# Designing a nanobody against an anti-anti-sigma factor

The target is an anti-anti-sigma factor from *Novispirillum itersonii*.

Target sequence: MDYTVTSSGDTRTASLKGRLTFQEQRLFRTLIEDMFSEAAARYVIDLKQVEYIDSSGLGMLLIARKRAQQAKAVIALTNVPANARETFTTARFEDLFEISG

Starting nanobody, numbered sequentially: QVQLVESGGGLVQAGDSLRVSCAGSGFTDDINLFGWFRQAPGKEREFVASIILDILTQYADSVRGRFTISRDNAESMMYLQMNSLKPEDTAVYYCAAGDGFDPRYMRSDDNYYWGQGTQVTVSS

Co-folded model of the target and the binder:
């Protein structure tokens, strides 16, 4: 997994690439620290280049949501890949995140 | 200091139900993953159930549909409701907590805390 974090206005966006599975756990913790190192009104996780997400990956996204709630900020997911949509629906992520794209 | 104490184990008959409990203390804010494991005589400790952020649950195939994990976050309690018990469920049951994302892959790199275990014995 690779990532970049950018800011534009009051939004910080983390763009992820590759896989979001248990093996990426340590890098994901680094991503969370980076993403939330600056205050923002809106945090976005862009999944456009994410190839695969498993149950561990769902847990990681929930931790990001907890951090956004603690910061009283909006958390959003964009560009959810087609092959992950069933998993997100089963976990009812549309009730937990803003989802677009 | 994180501490976990299991209770509620005992001797029951096949087909019975039993609820085991785990009292926790000393949790830091980064402890969001909780789980139950079990170890039968002569076997390795195996995953039973987990819950992260009181939202996402996972179960071993051998217990799915019979066991239910739950948490009372306000009381720092975790429960495992075990229905339709079988002799094969006989084991020491351990609760666990940690800062990881999936206890099925527990290794030394994560901060995982364990209780001392409670014995569940299911007779035919």

All structures and outcomes here are computed, and none has been checked by experiment.

## CDR3 and CDR2

The first variant combines I55P, F101K and D110W and ranks far lower than the starting design, our baseline. In that design, binder I55 touches target L62 and L96, D110 hydrogen-bonds to target Q25, and F101 lies against target Q25, R29, M60 and I63. Lysine plausibly suits that partly nonpolar site poorly, but the variant has no reliable placement, so the cause stays open.

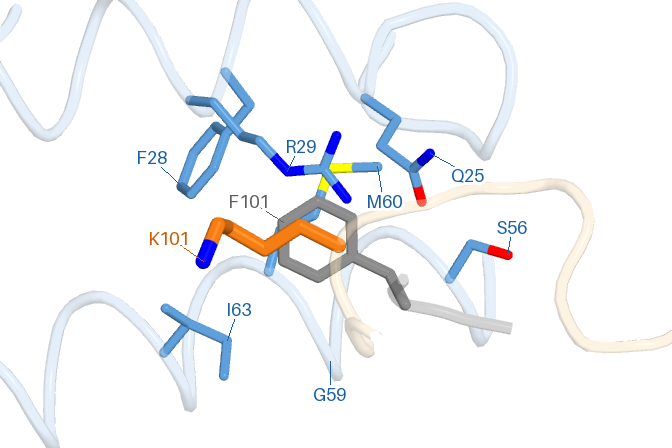
F101K overlaid on the baseline's pose near target Q25, R29, M60 and I63, with the old side chain gray, the new one orange and target residues blue. In every panel, a dashed line is a polar contact in that particular model; only those that persist from model to model count as bonds in the text.

Swapping in D99E, F101S and D102K is predicted to impair binding severely. In the baseline, binder D99 forms a salt bridge with target R29 and D102 hydrogen-bonds to target S56. The variant cannot be placed with certainty; losing the ring at 101 and reversing the charge at 102 are both possible causes.

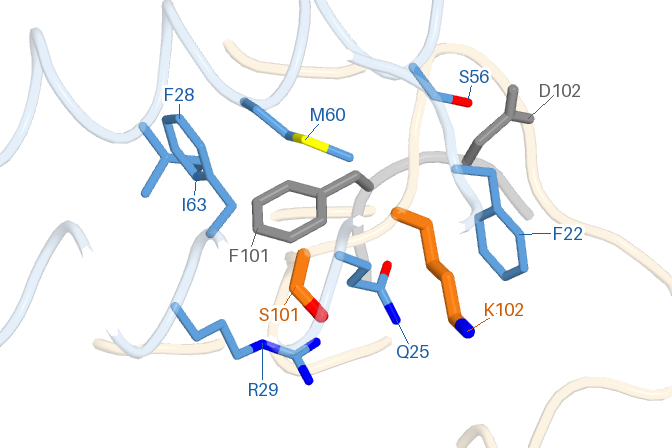
F101S and D102K overlaid on the baseline's pose near target Q25, R29 and S56.

With I52L, D110E and Y112L, the design ranks far higher and becomes the baseline. Binder L52 still rests against target G59, E110 drops the hydrogen bond to target Q25, and position 112 has no lasting contact before or after. Elsewhere, binder R104 gains a salt bridge to target D54, while binder L56 leaves target L58. These shifts do not clearly explain so large a gain.

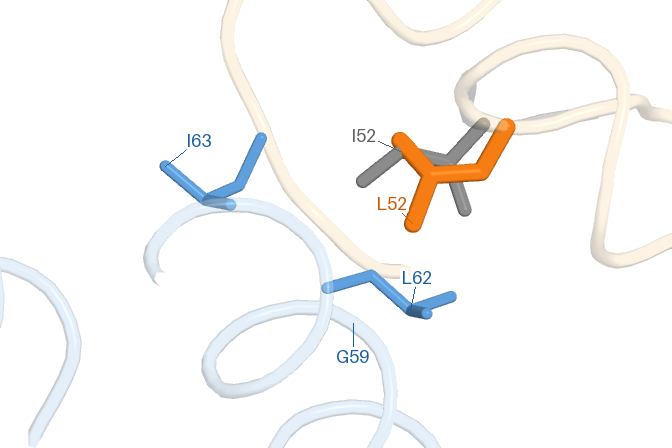
I52L beside target G59, L62 and I63.

Y105I alone is predicted to stabilize the complex and is carried forward. Both side chains touch target F22, so the compact isoleucine may simply fit better. Binder L52 now reaches target L62, F101 reaches target F28, and D99 pairs with target R29. Binder N32 loses its packing against target K66, and the R104 salt bridge disappears.

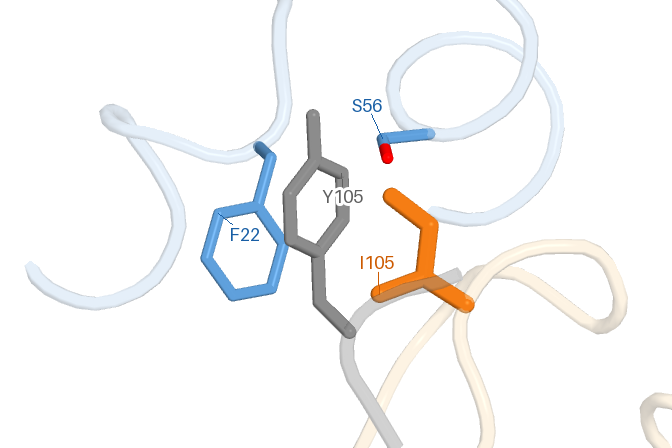
Y105I near target F22 and S56.

## The site around target F28 and M60

F101H is far inferior to the baseline by the score. Histidine keeps contact with target Q25, R29, M60 and I63 but loses F28 and G59, although binder I55 picks up target L96. A smaller, more polar ring probably fills this site less well.

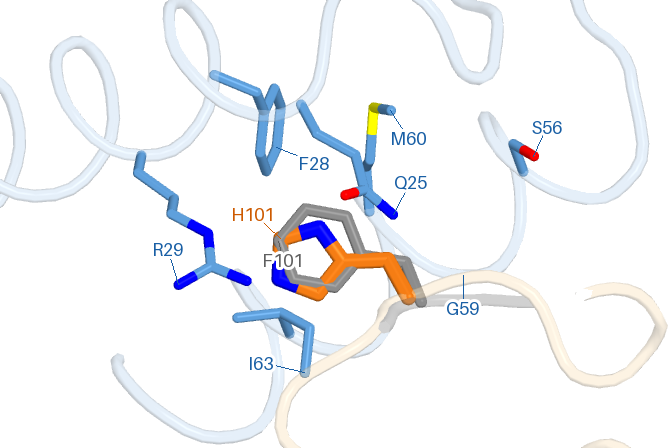
F101H among target Q25, F28, R29, G59, M60 and I63.

Together, F101W and R104E are predicted to improve binding, giving a new baseline. Tryptophan spreads a larger ring over target Q25, F28, R29, M60 and I63. Where R104 only grazed target S55, E104 lies against it and hydrogen-bonds to it. Binder I55 gains target L96, while D99 loses its bonds to target R29. Either swap, or both, could supply the benefit.

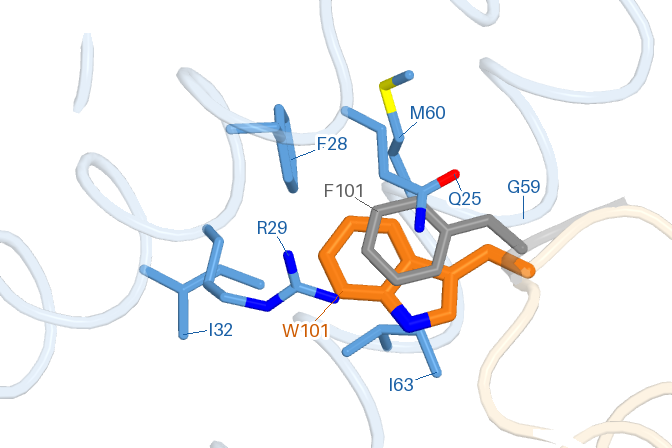
F101W among target Q25, F28, R29, M60 and I63.

## The helix carrying target L62 and K66

The variant with N32R, L52G and I55T ranks far lower, and its position on the target is uncertain. Baseline N32 touches target I63 and hydrogen-bonds to K66, while binder L52 and I55 both cover target L62. Arginine may repel the lysine, and glycine and threonine offer less nonpolar surface.

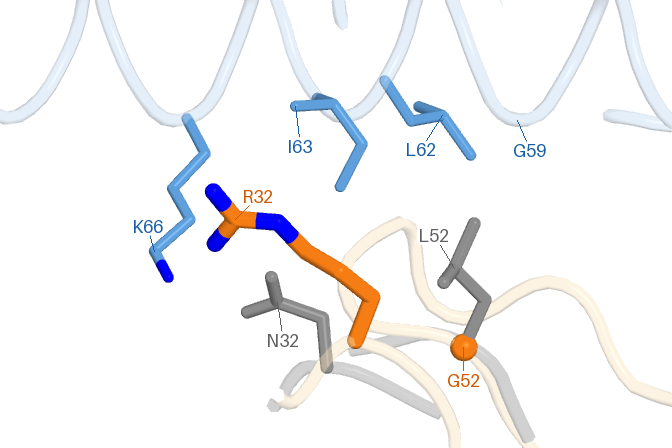
N32R and L52G overlaid on the baseline's pose near target G59, L62, I63 and K66.

D29G, L52N and D99N together are predicted to destabilize the complex greatly, leaving no dependable model of it. Binder D99 only brushes the target in the baseline. D29, however, makes a salt bridge and a backbone hydrogen bond with target K66, plus a hydrogen bond to Q70. Losing that carboxylate, or making position 52 polar, seems the likelier cause.

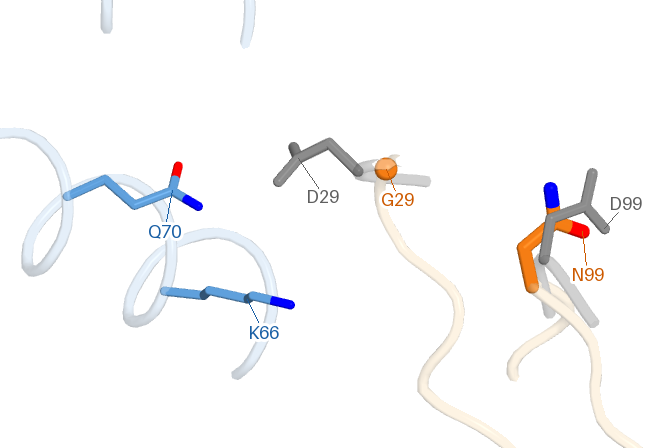
D29G and D99N, with target K66 and Q70 drawn.

Shortening two side chains through I55V and E104D gives a variant that ranks lower. Binder V55 still touches target L62 and L96. D104 keeps the hydrogen bond to target S55 but no longer nestles against it. Each swap removes one carbon, suggesting that reach matters at one or both positions.

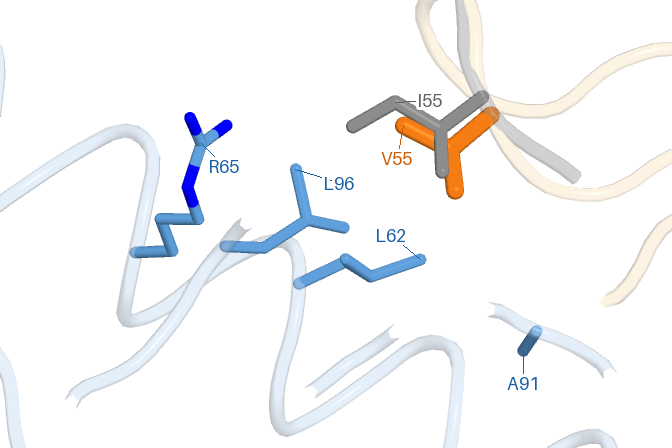
I55V near target L62, R65, A91 and L96.

## Across the three loops

The pair D29E and W101N is far inferior by the score. Binder E29 preserves the bonds to target K66 and Q70. N101 hydrogen-bonds to target Q25 and touches G59 but gives up F28, R29, M60 and I63. The likely lesson is that a hydrogen bond cannot replace a broad aromatic contact here.

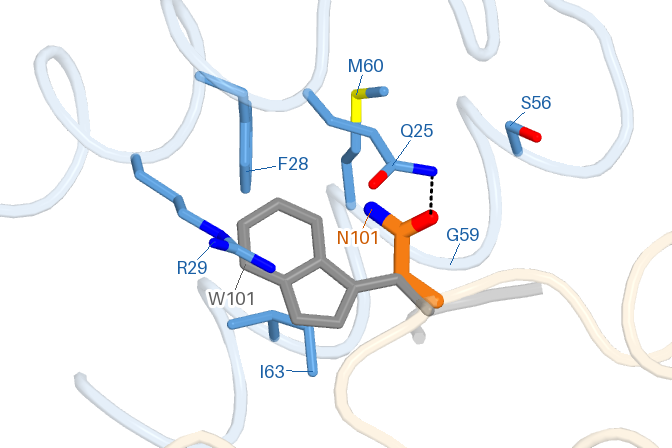
W101N among target Q25, F28, R29, G59, M60 and I63.

Combining N32D, I105Y and D109S is predicted to impair binding. Binder D32 trades a hydrogen bond with target K66 for a salt bridge, Y105 still meets target F22, and position 109 stays free of stable contacts. Binder S108 also gains target F22, and D99 a backbone hydrogen bond to target R29. The added contacts do not explain the decline, but it agrees with the earlier preference for isoleucine at 105.

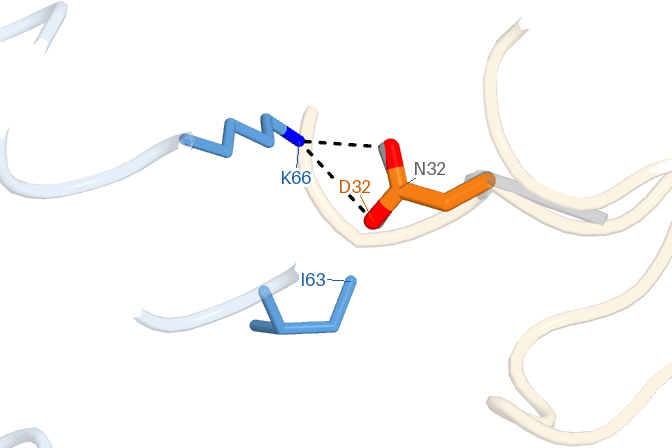
N32D beside target I63 and K66.

Three aromatic swaps, D29Y, L52F and E104F, leave the design ranking far lower. Binder Y29 loses target K66 and Q70 and only skims target R29. F52 adds target I63, while F104 touches target S55 and L58 without the hydrogen bond. Binder I55 loses target L62, binder L56 loses target L58, and D102 loses its bond to the backbone of target S56. The rings may crowd their neighbours, on top of the lost polar bonds.

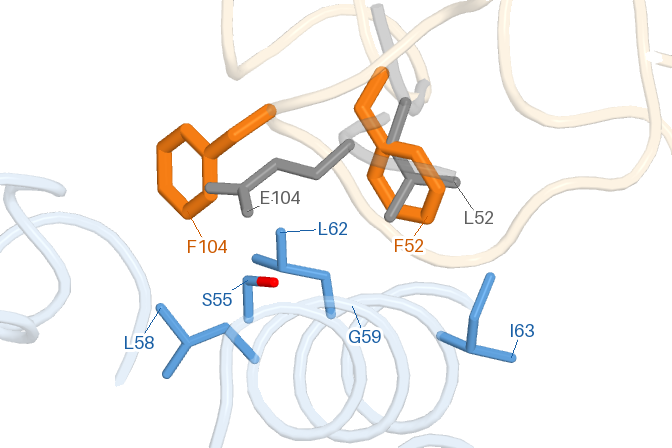
L52F and E104F near target S55, L58, G59, L62 and I63.

## CDR1 and the CDR2 leucines

On its own, D29G is predicted to destabilize the complex severely, and no trustworthy placement emerges. Glycine has no side chain to pair with target K66, and it may also loosen the loop. This single swap could account for the earlier triple variant that contained it.

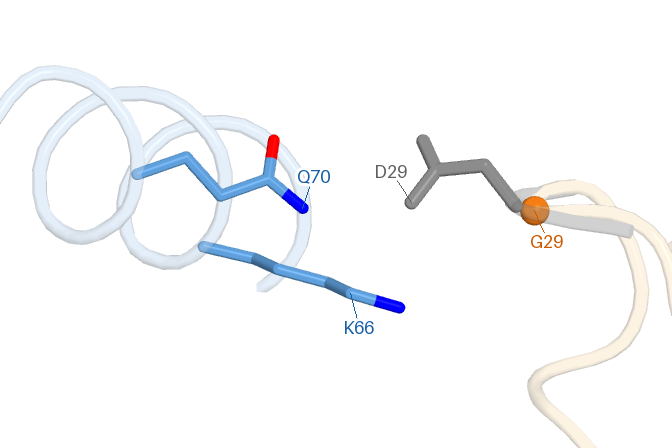
D29G near target K66 and Q70.

L53K with L56F ranks far lower, and the model cannot settle on a binding position. Both baseline leucines touch target L62, and binder L56 also touches target L58. A charge on this nonpolar patch, or a bulky ring beside it, could disturb the fit.

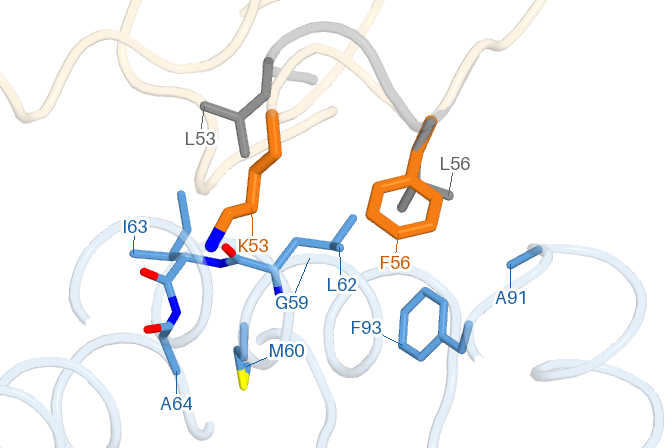
L53K and L56F overlaid on the baseline's pose near target G59, L62, I63 and A91.

A variant carrying L53I and W101N is far inferior by the score. Binder I53 keeps target L62, but N101 makes only a glancing contact with target I63. Binder D29 loses its salt bridge, and binder I55 and L56 lose target L96 and L58, respectively. Removing the large ring probably unsettles the wider interface, though L53I may contribute.

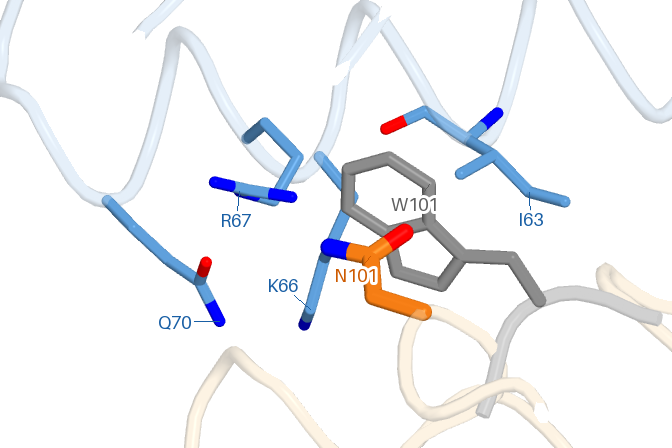
W101N with the baseline overlaid on the variant's pose, near target I63, K66, R67 and Q70.

D29S plus L53F is predicted to impair binding greatly, with the pose left in doubt. Serine cannot form a salt bridge with target K66, and phenylalanine may be too bulky where binder L53 meets target L62. Their separate effects are unknown.

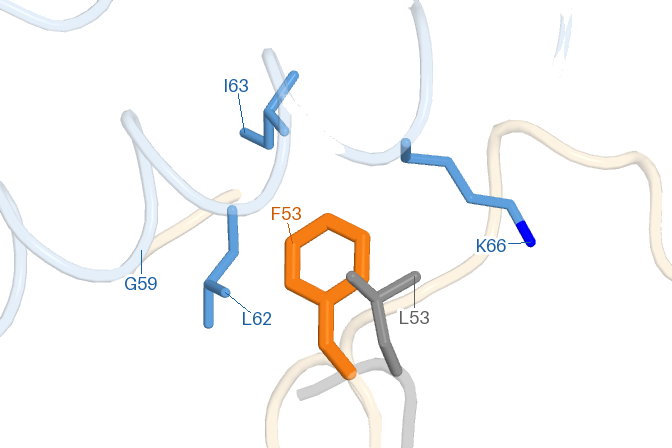
L53F near target G59, L62, I63 and K66.

## What the target wants

The best design carries I52L, F101W, R104E, Y105I, D110E and Y112L. It ranks far higher than the start, and its interface is predicted with confidence.

Final sequence: QVQLVESGGGLVQAGDSLRVSCAGSGFTDDINLFGWFRQAPGKEREFVASILLDILTQYADSVRGRFTISRDNAESMMYLQMNSLKPEDTAVYYCAAGDGWDPEIMRSDENLYWGQGTQVTVSS

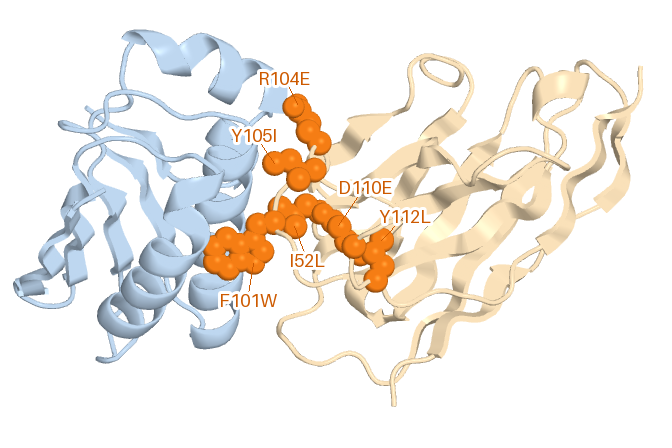
The final complex, with the target pale blue, the binder pale orange and side chains that differ from the start as orange spheres.

The predictions favor a large aromatic at binder position 101, against target Q25, F28, R29, M60 and I63, and an acid at 29 facing target K66 and Q70, supported by binder N32. Single swaps back both the ring and the acid, as well as isoleucine over tyrosine at 105, against target F22.

With less direct evidence, they favor aliphatic side chains at binder positions 52, 53, 55 and 56 around target L62, and binder D102 and E104 as hydrogen-bond partners for target S55 and S56.

They argue against small or polar residues at 101, removing the charge at 29, and putting glycine, polar groups or bulky rings into the CDR2 cluster, although those CDR2 swaps appear only in combinations.